Designing a nanobody against a restriction endonuclease

The starting design is a nanobody with this sequence: QVQLQESGGGSVQAGGSLRLSCVASGSLAGLSIVDWYRQAPGKQRELVAGILRSGDTDYGDFVKGRFTISRDNAKNTVYLQMDSLKPEDTAVYYCAAQQYWRDGPTLLYWGHGTQVTVSS

Its target is a restriction endonuclease from Pseudomonadota, possibly just one domain: MPKKNTNARYRTEAFERQNGRCIYCDAQMWLGGALAQRAFGEAHGIRPRAARAFKATAEHLVPRQNGGRTDRDNIAAACRLCNMRRHRRKWQLTPEQFRAHVQRRLAAGRWR

Residues are numbered sequentially, not by an antibody scheme. The binder's CDR1 and CDR2 loops gather around target Leu35. In CDR3, Tyr100 lies against target Trp30, Ala39, Phe40 and Ala43, while Thr106 and Leu108 meet target Phe15. All structures and binding effects here are computed, and none has been tested experimentally.

1. Problem: Binder Leu52, in CDR2, rests on target Leu35. Is the L52K variant predicted to bind more strongly than the start? Solution: No, it appears to bind far more weakly. The nanobody adopts a different pose, with Lys52 hydrogen-bonding to target Asn19. A charge probably suits the hydrophobic Leu35 surface poorly.

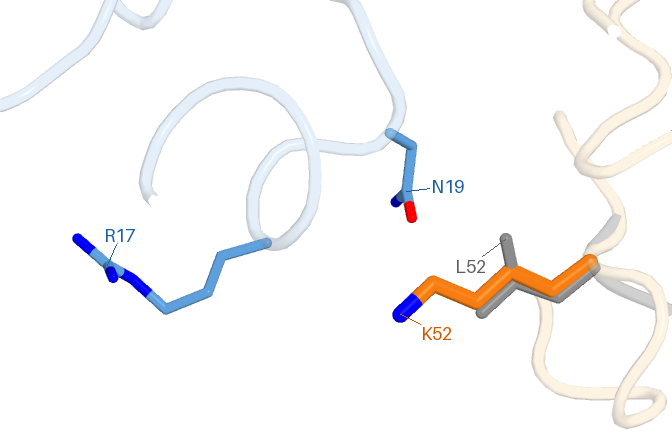
L52K near target Arg17 and Asn19 (blue), with the old side chain gray, the new one orange and the old binder laid onto the new pose. The close-ups each come from a single predicted structure, whose polar contacts are dashed; the text follows the consensus of the predictions, so the two can differ.

2. Problem: Binder Ser32, in CDR1, grazes target Ala39, and binder Leu52 contacts target Leu35. With S32I and L52Y, is binding tightened or loosened? Solution: Greatly loosened, by the look of the prediction. No reliable pose emerges. The added bulk may crowd the target helix, though neither substitution is tested alone.

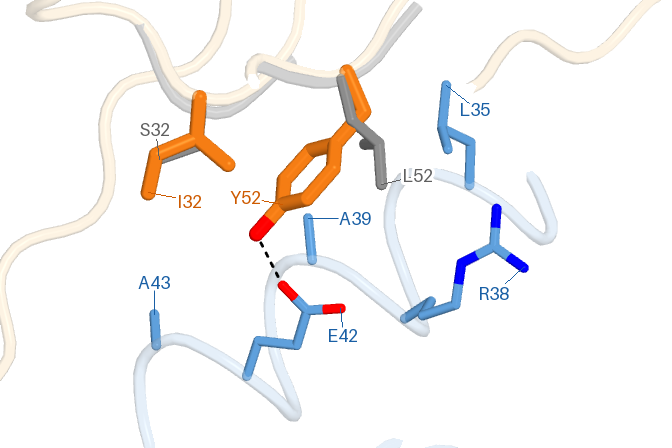
S32I and L52Y with target Leu35, Arg38, Ala39, Glu42 and Ala43.

3. Problem: Binder Ile51, in CDR2, only brushes target Leu35. If we make I51F, do we lose affinity? Solution: Yes, predicted affinity falls sharply. Phe51 is just as peripheral, while binder Leu52 gains target Ala39 and binder Leu108 loses target Leu31. These shifts hardly explain the drop; the ring may disturb the nanobody's own packing.

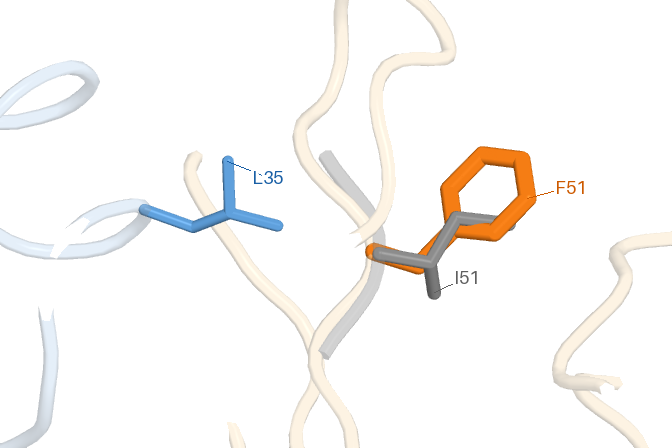
I51F with target Leu35.

4. Problem: In CDR3, Pro105 skims target Asn19, Arg21 and Gln28, while Thr106 touches target Phe15 and hydrogen-bonds to the target's Met29 backbone. Is the variant with P105K and T106L predicted to be the better binder? Solution: No, it is predicted to be much worse, with no dependable pose. Leucine lacks threonine's hydrogen-bonding hydroxyl, and removing proline may also slacken the loop.

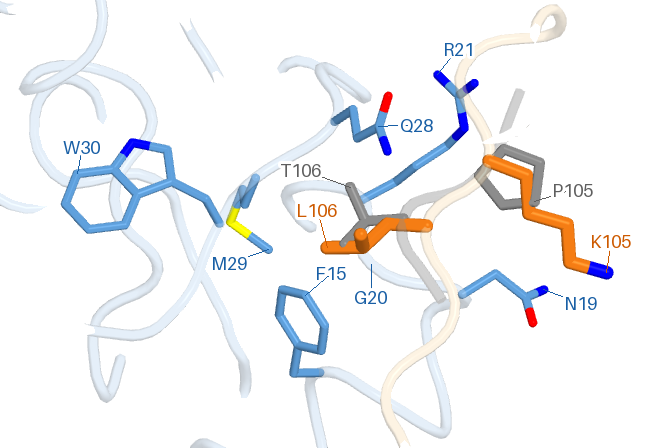
P105K and T106L with target Phe15, Asn19, Arg21, Gln28 and Met29.

5. Problem: Binder Leu52 sits against target Leu35. What happens to affinity when L52I is introduced? Solution: Predicted affinity holds steady. Ile52 keeps that contact and adds target Ala39, suggesting that a similarly sized hydrophobic residue serves equally well. The starting design remains the current lead.

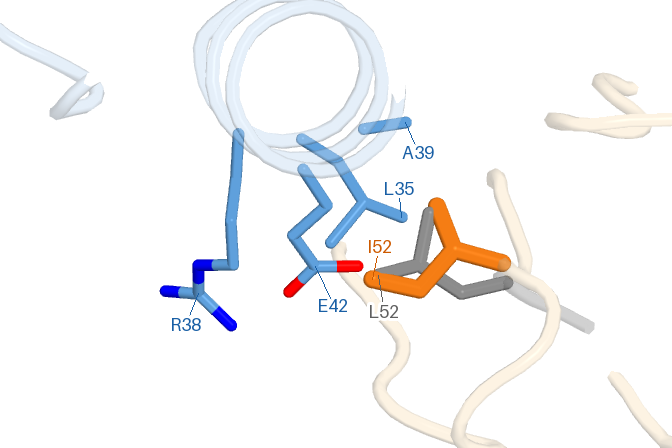
L52I with target Leu35, Arg38, Ala39 and Glu42.

6. Problem: Binder Thr106 engages target Phe15 and Met29, and binder Leu108 covers target Phe15, Glu16 and Leu31. Relative to the current lead, would T106F with L108Y be expected to raise or lower binding? Solution: Lower it steeply, most likely. The variant cannot be placed with confidence, perhaps because the rings overfill the space around target Phe15.

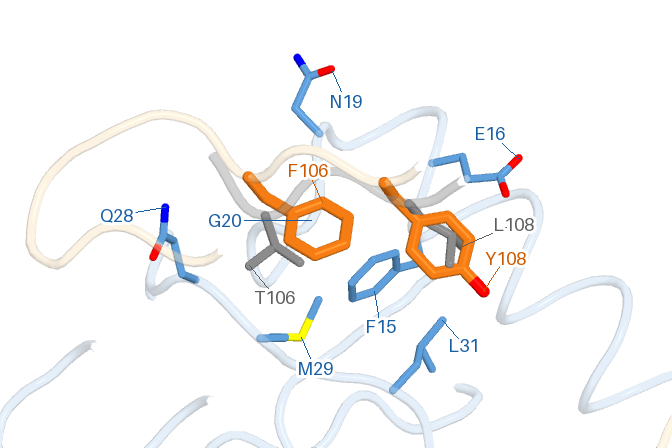
T106F and L108Y with target Phe15, Glu16, Met29 and Leu31.

7. Problem: In CDR2, Asp56 forms a salt bridge with target Arg38, and Asp58 leans on target Leu35. Is the variant with D56R and D58G predicted to bind more strongly? Solution: No, it appears comparable and is not kept. Arg56 lies against target Leu35 and Arg38, Gly58 scarcely reaches Leu35, and binder Leu52 also meets Arg38. The new packing may offset the lost bridge and the neighboring positive charges.

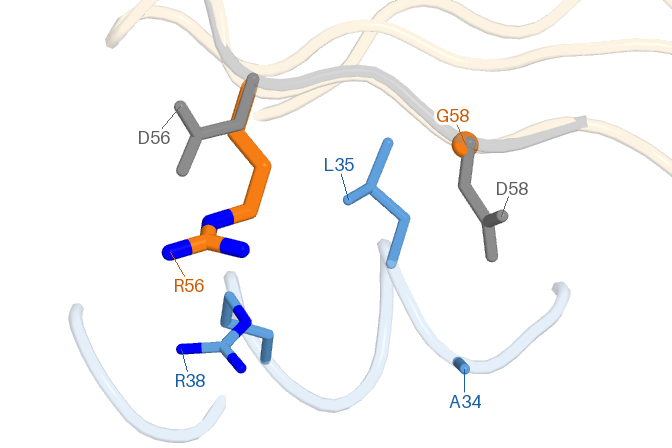
D56R and D58G with target Ala34, Leu35 and Arg38.

8. Problem: Arg102, in CDR3, hydrogen-bonds to the backbone of target His44. With R102K, is binding tightened or loosened? Solution: Seemingly neither, in the model, so the current lead stays. Lys102 only brushes target Gln28, Ala43 and His44, suggesting that the bond contributes little.

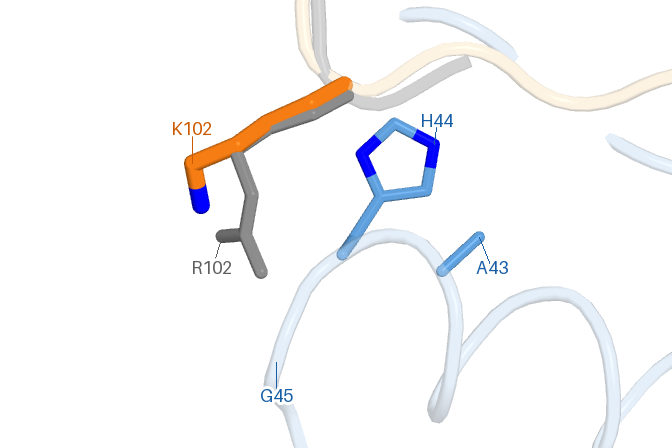
R102K with target Ala43, His44 and Gly45.

9. Problem: Binder Asp56 pairs with target Arg38, and binder Leu108 contacts target Phe15, Glu16 and Leu31. If we make D56A and L108E, do we lose affinity? Solution: Yes, computed affinity falls heavily, and no trustworthy pose remains. Glu108 plausibly sacrifices hydrophobic packing and repels target Glu16, although D56A may contribute.

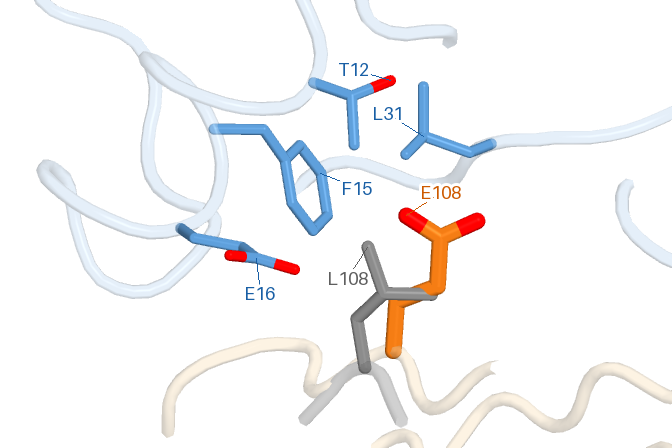
L108E with target Thr12, Phe15, Glu16 and Leu31.

10. Problem: Binder Leu52 meets target Leu35, while binder Leu108 meets the patch around target Phe15. Is the variant with L52Y and L108K predicted to be the better binder? Solution: No, it is predicted to be far worse, and its placement is uncertain. Lysine could complement target Glu16, but any attraction apparently fails to make up for replacing both leucines.

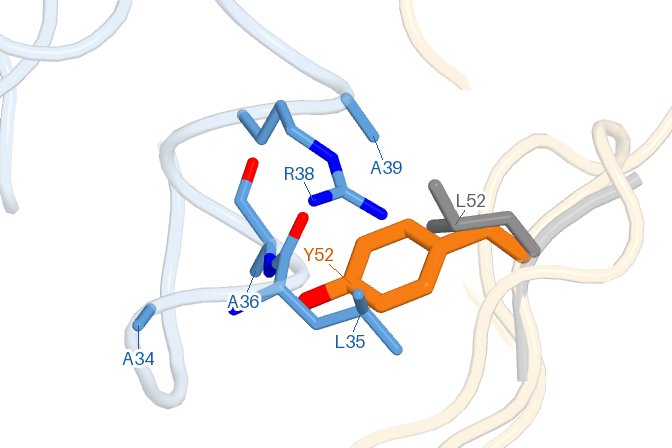
L52Y, laid onto the earlier design's pose, with target Ala34, Leu35, Ala36, Arg38 and Ala39.

11. Problem: Gly50, in CDR2, grazes target Leu35, and binder Pro105 skims target Asn19, Arg21 and Gln28. What happens to affinity when G50N and P105I are introduced? Solution: Predicted affinity falls. Asn50 presses on target Leu35, while Ile105 touches target Asn19 and makes a backbone hydrogen bond to target Gln28. Binder Thr106 gains a bond to Asn19, but binder Gly104 loses its bond to Gln28 and binder Leu108 leaves target Leu31. This mixed exchange gives no clear cause.

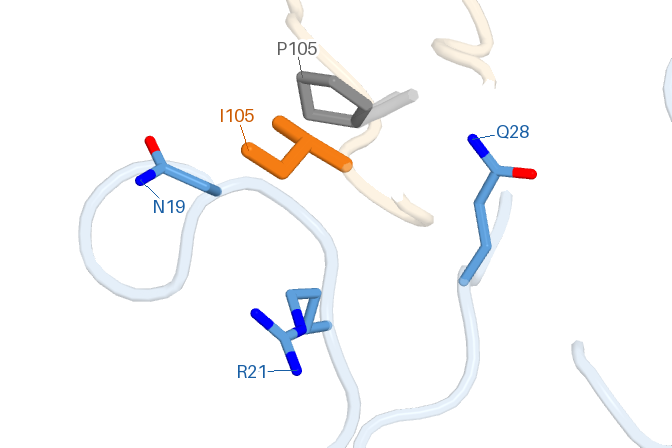
P105I with target Asn19, Arg21 and Gln28.

12. Problem: Binder Ser32 lightly touches target Ala39. Relative to the current lead, would S32N be expected to raise or lower binding? Solution: Raise it, most likely, and this variant becomes the current lead. Asn32 merely grazes target Ala39 and Ala43. However, binder Pro105 and Thr106 gain backbone hydrogen bonds to target Gln28 and Asn19 respectively, while binder Leu108 loses target Leu31. The benefit may be indirect, through a reseated CDR3.

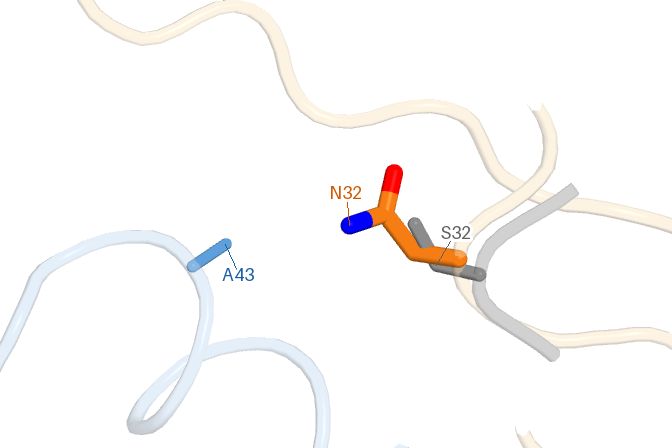
S32N with target Ala43.

13. Problem: Binder Leu108 now rests on target Phe15 and Glu16. Is the L108Y variant predicted to bind more strongly? Solution: No, it appears to bind much more weakly. Tyr108 keeps both neighbors and adds target Thr12 and Leu31, so the contacts do not explain the loss. The larger ring may fit only with strain.

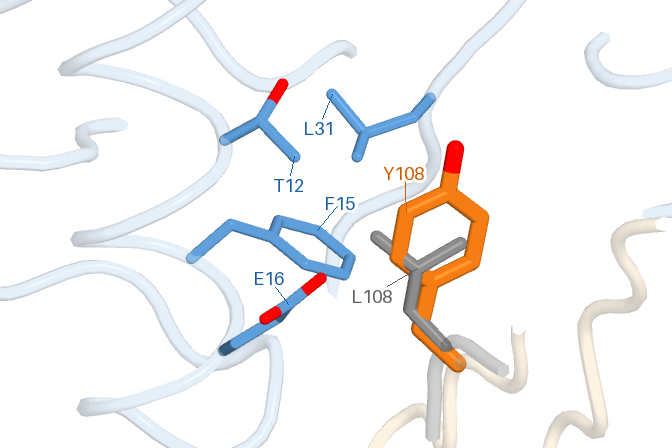
L108Y with target Thr12, Phe15, Glu16 and Leu31.

14. Problem: Binder Tyr100 nestles among target Trp30, Ala39, Phe40 and Ala43, and binder Arg102 now just brushes Ala43. With Y100H and R102S, is binding tightened or loosened? Solution: Markedly loosened, according to the prediction. His100 gives up that packing for a backbone hydrogen bond to target Gln28, and Ser102 stays peripheral. Binder Pro105 loses its bond to Gln28, and binder Trp110 meets target Thr12. Leaving the hydrophobic patch is a plausible cause, though the substitutions are not separated.

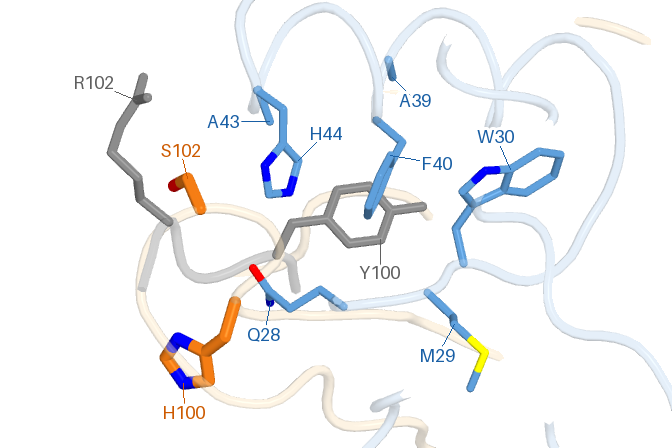
Y100H and R102S with target Gln28, Trp30, Ala39, Phe40 and Ala43.

15. Problem: Binder Tyr100 covers the patch around target Trp30, while binder Thr106 touches target Phe15 and bonds to the target backbone at Asn19 and Met29. If we make Y100E and T106G, do we lose affinity? Solution: Yes, modeled affinity plunges, and no convincing pose is found. A charge facing aromatic rings and the missing threonine side chain could both hurt.

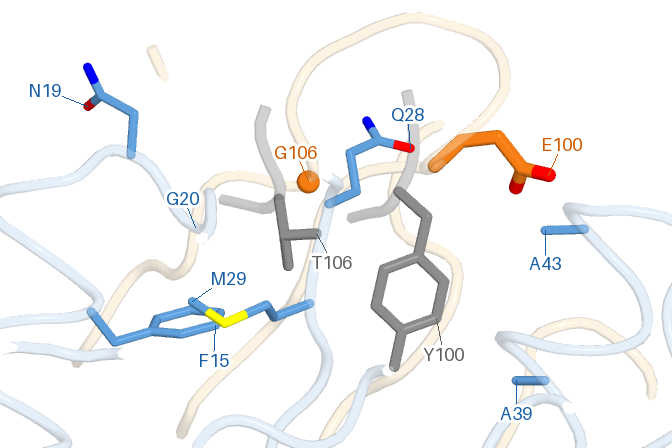
Y100E and T106G with target Phe15, Asn19, Met29, Ala39 and Ala43.

16. Problem: Binder Tyr100 contacts target Trp30, Ala39, Phe40 and Ala43, while binder Pro105 touches target Asn19 and bonds to target Gln28. Is the variant with Y100F and P105S predicted to be the better binder? Solution: Yes, it is predicted to be better and becomes the current lead. Phe100 lies against target Gln28, Trp30, Ala39 and Phe40. Ser105 keeps the backbone bond to Gln28, although binder Gly104 loses its own and binder Asp56 nears the like-charged target Glu42. A less polar ring may suit the patch, or serine may ease the loop; neither can be credited alone.

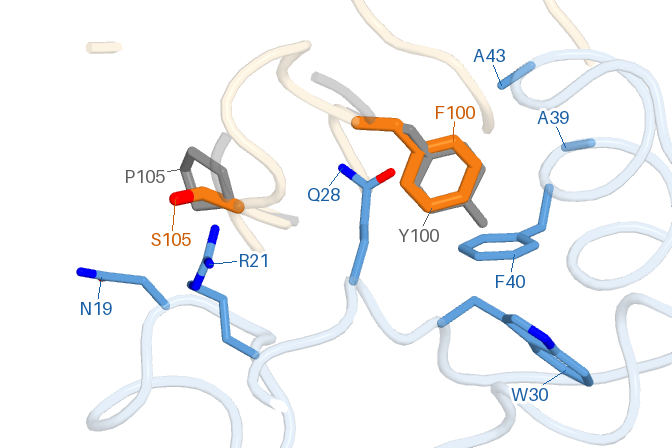
Y100F and P105S with target Asn19, Gln28, Trp30, Ala39 and Phe40.

The best design overall carries S32N, Y100F and P105S, has a confidently modeled interface, and is predicted to bind better than the start: QVQLQESGGGSVQAGGSLRLSCVASGSLAGLNIVDWYRQAPGKQRELVAGILRSGDTDYGDFVKGRFTISRDNAKNTVYLQMDSLKPEDTAVYYCAAQQFWRDGSTLLYWGHGTQVTVSS

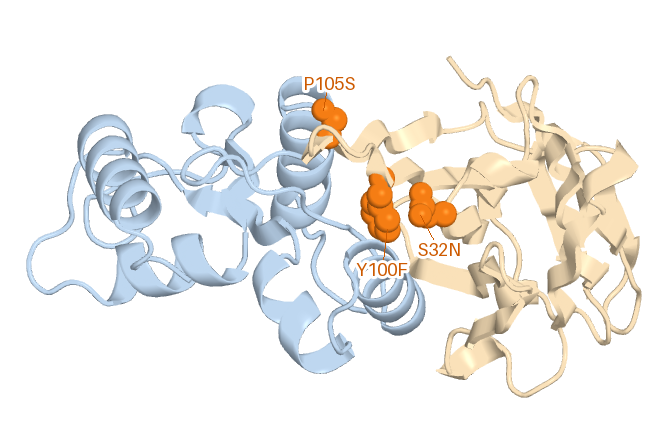
The final complex, with the target pale blue, the binder pale orange and side chains that differ from the start as orange spheres.

The predictions favor a binder anchored by CDR3: phenylalanine or tyrosine at 100 against target Trp30 and Phe40, threonine at 106 between target Phe15 and the Met29 backbone, and leucine at 108 beside Phe15. Binder position 52 suits leucine or isoleucine against target Leu35. Asparagine is favored at binder position 32, and serine fits at 105 alongside Phe100, while the charged contacts of binder positions 56 and 102 seem negotiable. The predictions argue against Lys52, Phe51 and Tyr108 in the binder and, from combined substitutions only, against histidine or glutamate at 100, charges at 108, tyrosine at 52 and replacing Thr106.